Biochemist: The target is a DUF4440 domain-containing protein from the PVC group, and the binder is a nanobody, each numbered sequentially along its chain.

Target: MNSTSNDGEKMEKQMWEDIKAKNWEVVESKIAEGFQSVHQDGARDRASEISLIKNLNVGRVEFNDFKSTMSGDNVVVTYMISVQETIDLEQLPTKPTPRLSVWKKGARDWQWICHANLNPIP

Starting nanobody: QVQLVESGGGMVQPGGSLRLSCAASGFTLKFFSSSWVRRAPGKGPEWVSTIFPGGGRTSYADSVKGRFTISRDNAKNTLYLQMNSLKPEDTALYYCARLVSLSGGLIATHWGQGTQVTVSS

Computed backbone of the complex, before any changes:
Amino acid sequence: MNSTSNDGEKMEKQMWEDIKAKNWEVVESKIAEGFQSVHQDGARDRASEISLIKNLNVGRVEFNDFKSTMSGDNVVVTYMISVQETIDLEQLPTKPTPRLSVWKKGARDWQWICHANLNPIP
Amino acid sequence: QVQLVESGGGMVQPGGSLRLSCAASGFTLKFFSSSWVRRAPGKGPEWVSTIFPGGGRTSYADSVKGRFTISRDNAKNTLYLQMNSLKPEDTALYYCARLVSLSGGLIATHWGQGTQVTVSS
């Protein structure tokens, strides 16, 4: 079986690795025109999401509870993530957050079309 | 290289007004949430107001609602807090902060040095 049937987890993890590596050309190419996200502070469009991403210092990430489903040309991914951010060795508190992403098959590659960064579960 | 520099504090009589500024550099202010937080003598930090990304939706602590206005000048990359009808209880060191949506919620990642506001007769 080729990797296309469950590529959602793989693509999402690769996106986090690209962000961690600060590979901005690849990250930007993976974010679709018309992209939207929601975070605890509200919605972002493509430009504001890219600006947020470029200001992250992503350290260690831990993923749990990946689920991936397909609907036509869309792959829907849900998961839990804990992200360690460090700035000059200062560690920020981490709590698992639920995430939802959708990847849509484009002309050449899959693209992120939306992302939800939800509050930690109490 | 992210920096926030507050200014505009001072001494003022009750009922007076001040406008605080927070000059931001190293990031585009309108793409992030930004907050004013104050610390009165001997007390912990108290959230005052937040302006959110994009269209600039705002939120205020009950203690300042109707008296304080947070705003942003995107061309100057500067955050403001207009403070009217000041009370002695508003005496505090006022900080601006940049907030980031990350694992664990909305987190202040950078702070300015603060600007002192003193309201007294």

Structural biologist: All the structures and binding effects here come from computation, not from measurement.

Biochemist: What does F52K/R98Q do to the starting nanobody?

Structural biologist: It is predicted to bind far worse. Originally, F52 in CDR2 rests against target D41, and R98 in CDR3 hydrogen-bonds to target N55. Lysine removes the flat ring and glutamine shortens the reach. Either could matter, but the variant has no reliable placement to show new contacts.

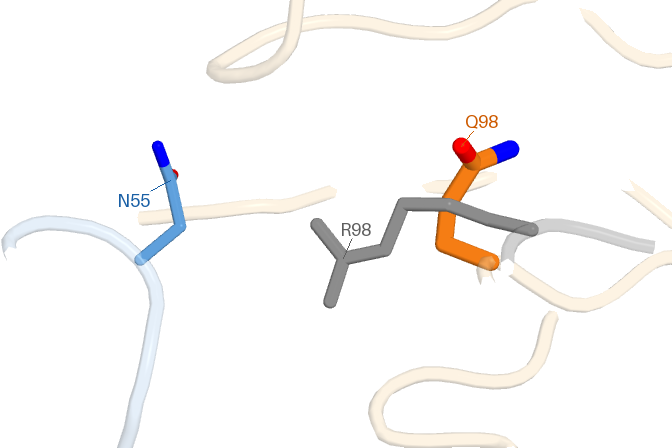
R98Q beside target N55, with the old side chain gray, the new one orange and target residues blue. The close-ups each come from a single predicted structure, whose polar contacts are dashed; the text counts only contacts that most of the models share.

Biochemist: How about F31L/R57N?

Structural biologist: This variant is predicted to bind worse than the start. F31 in CDR1 lies against the target's helical S48 and S51, its backbone bonding to target R44, while R57 in CDR2 only grazes target D41. Leucine may fit that helix less well, though the new arrangement is uncertain.

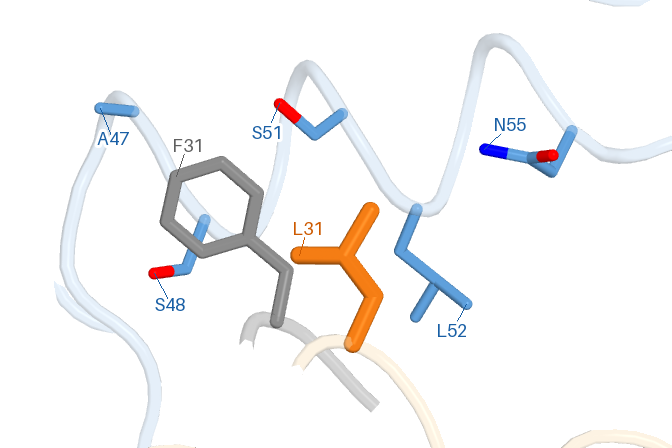
F31L with target A47, S48, S51, L52 and N55.

Biochemist: And S33Q/G105D?

Structural biologist: Predicted binding is worse, with no dependable model of the complex. Glutamine may be too long to reproduce the hydrogen bond from S33 in CDR1 to target D41. In CDR3, G105 just brushes target Q40, and aspartate adds charge while restricting the backbone.

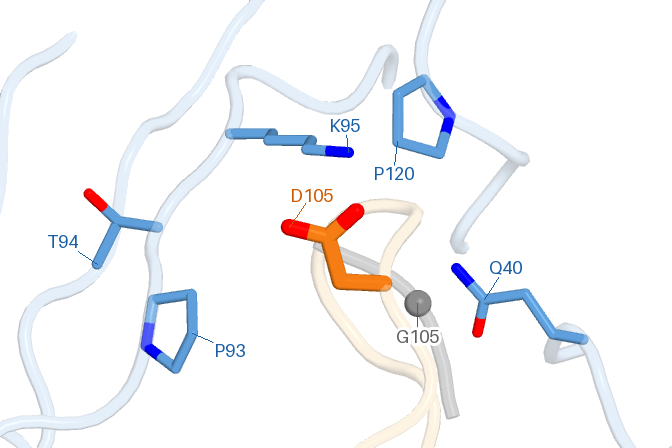
G105D laid onto the earlier design's pose, near target Q40, P93, T94, K95 and P120.

Biochemist: What happens with S33R/L102Y?

Structural biologist: The pair is predicted to bind worse. It replaces the serine that bonds to target D41 and enlarges CDR3's L102, which meets target L56 and E85. Arginine complements aspartate in charge but may not fit here. The variant's own contacts are unresolved.

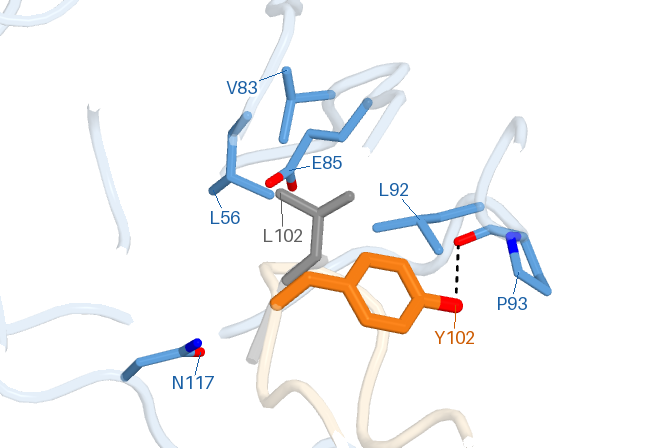
L102Y among target L56, V83, E85 and L92.

Biochemist: Where does F27R/S103N land?

Structural biologist: It is expected to bind worse than the start. F27 in CDR1 has no lasting target contact, but S103 in CDR3 hydrogen-bonds to the target backbone at I81, V83 and K95. Asparagine might upset that close polar fit, though I have no trustworthy pose to confirm it.

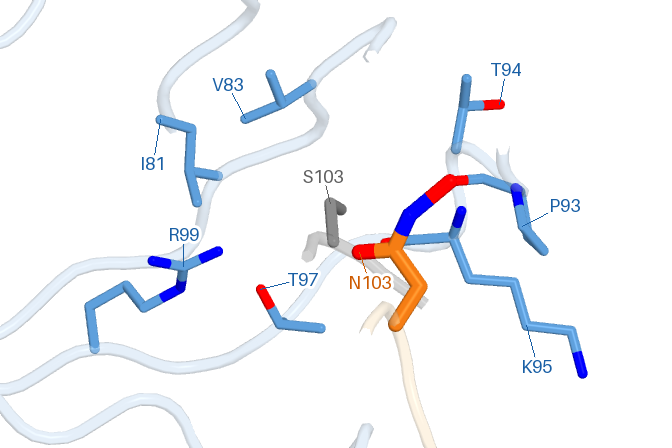
S103N near target I81, V83, K95 and R99.

Biochemist: What about two arginines, P53R/L102R?

Structural biologist: Together they are predicted to bind far worse. P53 in CDR2 sits against target D41, and binder L102 against target L56 and E85. The variant cannot be placed with confidence, so I can only infer that nearby acids aren't enough to accommodate both long, charged side chains.

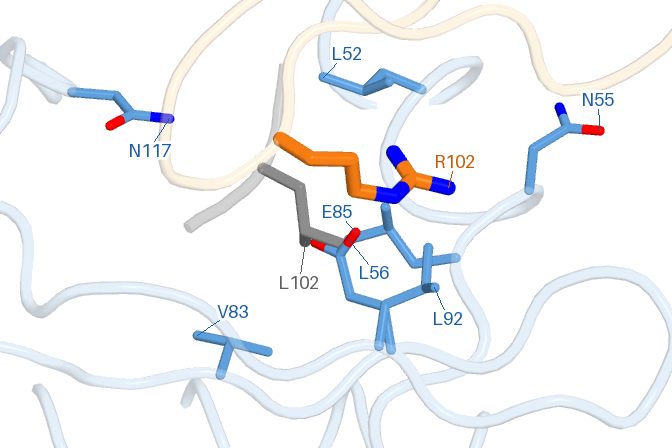
L102R with target L52, L56, E85 and L92.

Biochemist: How does F31L/S33P fare?

Structural biologist: Modelled binding is worse, and the geometry is unclear. CDR1 gives up both the ring against target S48 and S51 and the hydroxyl that bonds to target D41. Proline also lacks a backbone hydrogen-bond donor and could distort the loop.

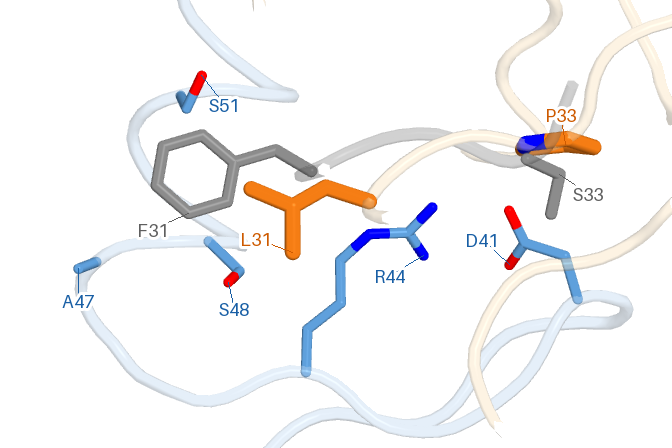
F31L/S33P beside target D41, R44, S48 and S51.

Biochemist: And F27M/F52L?

Structural biologist: That is predicted to bind far worse, so the start remains the best design so far. Of these phenylalanines, only F52 steadily touches the target, at D41. Both variants replacing it fare badly and lack a credible pose, which suggests its ring matters, although each carries another edit.

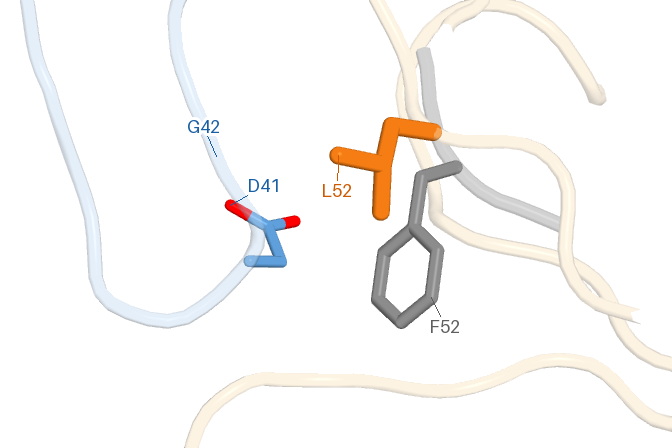
F52L next to target D41 and G42.

Biochemist: What comes of P53V/L102Y?

Structural biologist: This variant is predicted to bind better, and both edits are carried forward. Binder V53 keeps the contact with target D41 and extends to G42 and R44. Binder Y102 stays against target E85 while trading L56 for L92. Branched valine may cover its loop more fully, and tyrosine offers a broad contact face.

Elsewhere, binder F31 gains target A47, and binder V100 gains target I87. Binder S103 exchanges its bonds to target I81 and K95 for a backbone bond to E85, while binder R98 keeps only its hydrogen bond to target N55. Neither edit earns the credit alone.

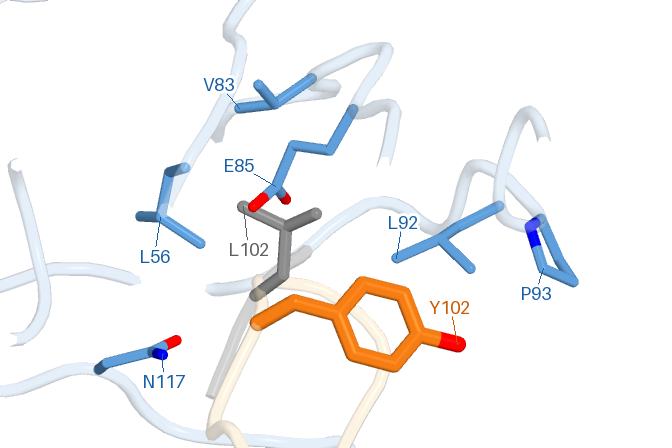
L102Y surrounded by target L56, E85, L92 and P93.

Biochemist: From that design, what does F31L/F32Y do?

Structural biologist: It is predicted to bind far worse. Both CDR1 rings lie along a target helix, F31 against its A47, S48 and S51, and F32 against its N55. Reshaping one side chain and adding a hydroxyl to the other may spoil that fit, but no clear binding mode emerges.

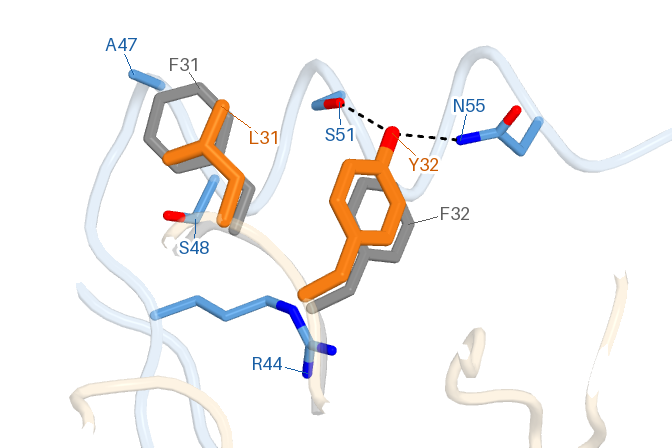
F31L/F32Y with target R44, A47, S48, S51 and N55.

Biochemist: How about S33R/Y102F?

Structural biologist: Expected binding is far worse, without a settled pose. Phenylalanine retains the ring that meets target E85 and L92 but drops its hydroxyl, while arginine replaces the small hydrogen-bond partner of target D41. Every variant replacing binder S33 has lost ground, so I suspect that edit, without clearing the other.

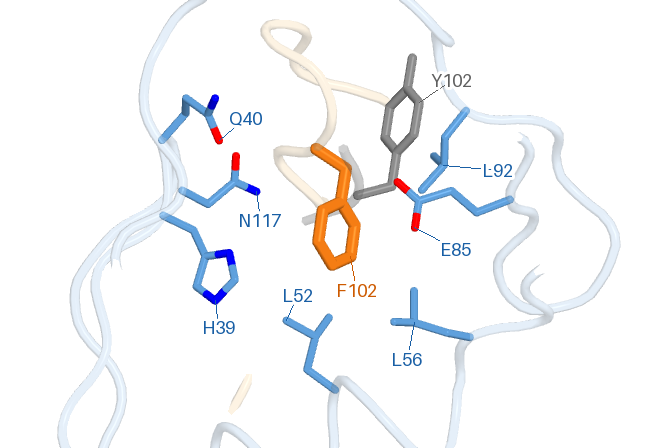
Y102F near target H39, L56, E85 and L92.

Biochemist: And F31S/Y102H?

Structural biologist: It is predicted to bind about the same, and neither edit is kept. Binder S31 preserves the backbone bond to target R44 and hydrogen-bonds to S48, perhaps offsetting lost contact with A47 and S51. Binder H102 still touches target L92 and swaps E85 for P93. So position 31 can do without a ring, at least in this pairing.

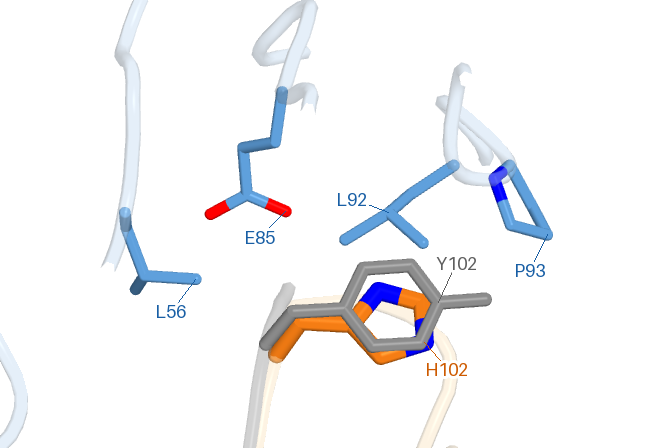
Y102H beside target L56, E85, L92 and P93.

Biochemist: What is the effect of R98L/S101H in CDR3?

Structural biologist: The nanobody is predicted to bind worse. Leucine cannot make arginine's hydrogen bond to target N55 and finds no stable partner. At binder position 101, serine touches target H39 and L52, whereas the larger histidine meets Q40 instead. Binder V100 also loses target I87, suggesting that the loop shifts.

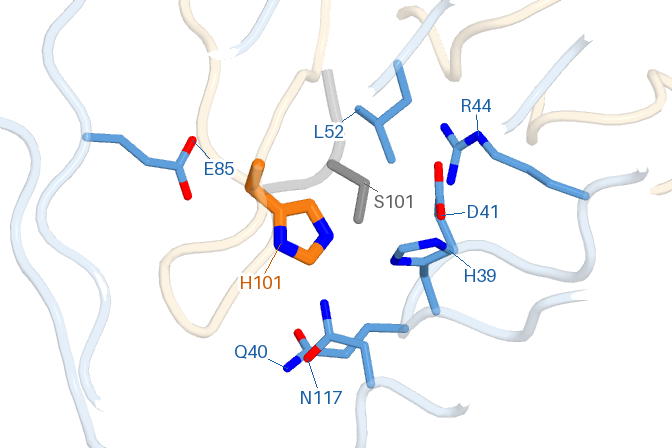
S101H among target H39, Q40, D41 and L52.

Biochemist: What about V53I/G105I?

Structural biologist: Computed binding is far worse, and the contacts don't readily explain it. Binder I53 touches target D41, G42 and R44 just as valine does, while binder I105 skims target L92 and P93 instead of Q40. Other CDR3 contacts reshuffle, with target I87 passing from binder V100 and T109 to I107. The loop may need glycine's flexibility, but that is conjecture.

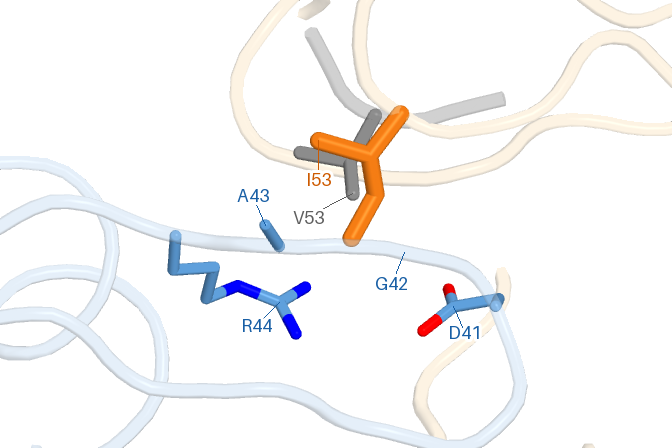
V53I against target D41, G42, A43 and R44.

Biochemist: How does S103Y/G104T compare with the best design so far?

Structural biologist: It is predicted to bind far worse. Binder Y103 bonds to the target backbone at V83 and P93 and reaches T97, but serine's hydrogen bonding to target E85 disappears. Binder T104 only grazes target N119, and binder V100 loses target I87. The added bulk may displace CDR3 at a cost the new contacts cannot repay.

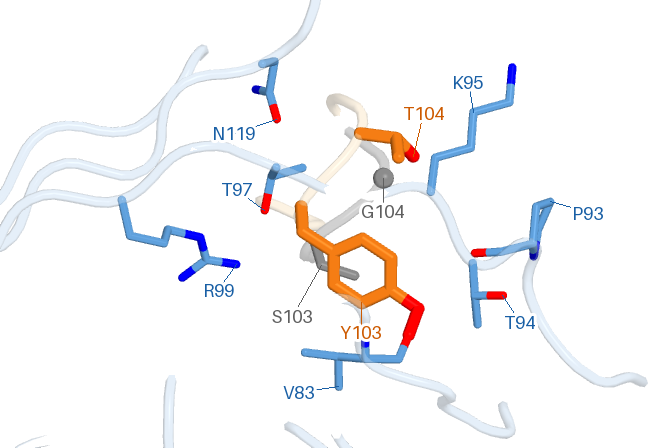
S103Y/G104T with target V83, P93, T97 and N119.

Biochemist: And V53R/I107K?

Structural biologist: That pair is also predicted to bind far worse. Valine fits against target D41, G42 and R44, while I107 in CDR3 lightly touches the target's nonpolar I87 and L92. Long cations may suit neither spot, though the modelled complex is too uncertain to tell.

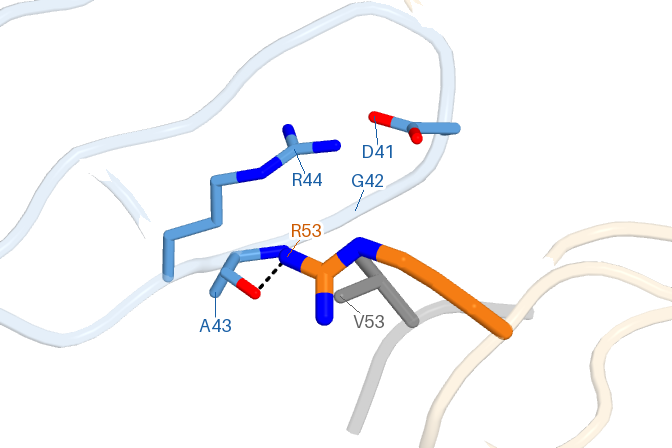
V53R near target D41, G42, A43 and R44.

Biochemist: What does G104S/L106I do?

Structural biologist: It is predicted to bind better and becomes the best design so far. Where glycine has no steady contact, binder S104 hydrogen-bonds to the backbone of target P93 and leans on K95. Binder I106 keeps target D41 and adds Q40. Neighbouring S103 trades its side-chain bond to target E85 for one to R99, and its backbone gains a bond to target N117, although binder S33 sits less closely against target D41. A small hydroxyl and a differently branched side chain may together seat CDR3 more snugly.

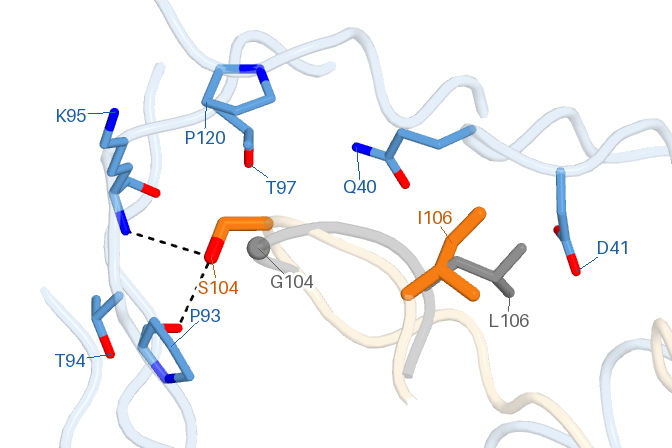
G104S/L106I beside target Q40, D41, P93 and K95.

Biochemist: With those in place, what about T28I/K30D?

Structural biologist: This variant is predicted to bind better, and both edits stay. Neither CDR1 position makes a steady target contact before or after, so contacts don't explain the gain. Reversing the charge at position 30 might alter longer-range electrostatics, or the pair might influence the loop's shape.

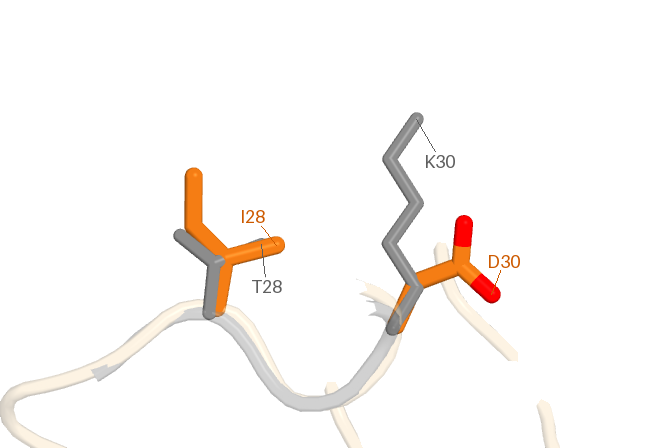
T28I/K30D, with no target residue close enough to be drawn.

Biochemist: Which design is best overall?

Structural biologist: The one carrying T28I/K30D/P53V/L102Y/G104S/L106I. It is predicted to bind far better than the start, with a confidently modelled interface.

Final nanobody: QVQLVESGGGMVQPGGSLRLSCAASGFILDFFSSSWVRRAPGKGPEWVSTIFVGGGRTSYADSVKGRFTISRDNAKNTLYLQMNSLKPEDTALYYCARLVSYSSGIIATHWGQGTQVTVSS

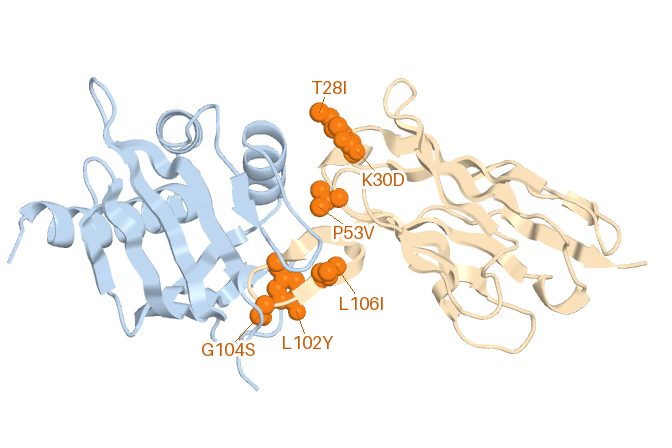
The whole final complex, target pale blue and binder pale orange, with side chains that differ from the start as orange spheres.

Biochemist: So what does this target want from a binder?

Structural biologist: The predictions favor surrounding target D41 with a small hydrogen-bond donor, binder S33, and the nonpolar F52, V53 and I106. Along the target helix from A47 to N55, they favor the rings of binder F31 and F32, with R98 supplying a hydrogen bond. Serine at 31 is tolerated alongside histidine at 102.

In CDR3, they favor a ring at 102 against target L92 and P93, then serines at 103 and 104, whose side chains or backbone bond to target E85, P93, R99 and N117. Binder T109 rests on target I87, and binder I28 and D30 are favored as a pair without direct contact.

They disfavor long positive side chains at binder positions 33, 52 and 53, despite the nearby aspartate, as well as leucine at 31 and bulky replacements at 101, 103 or 105. Because the edits come in pairs, each preference at a single position remains an inference.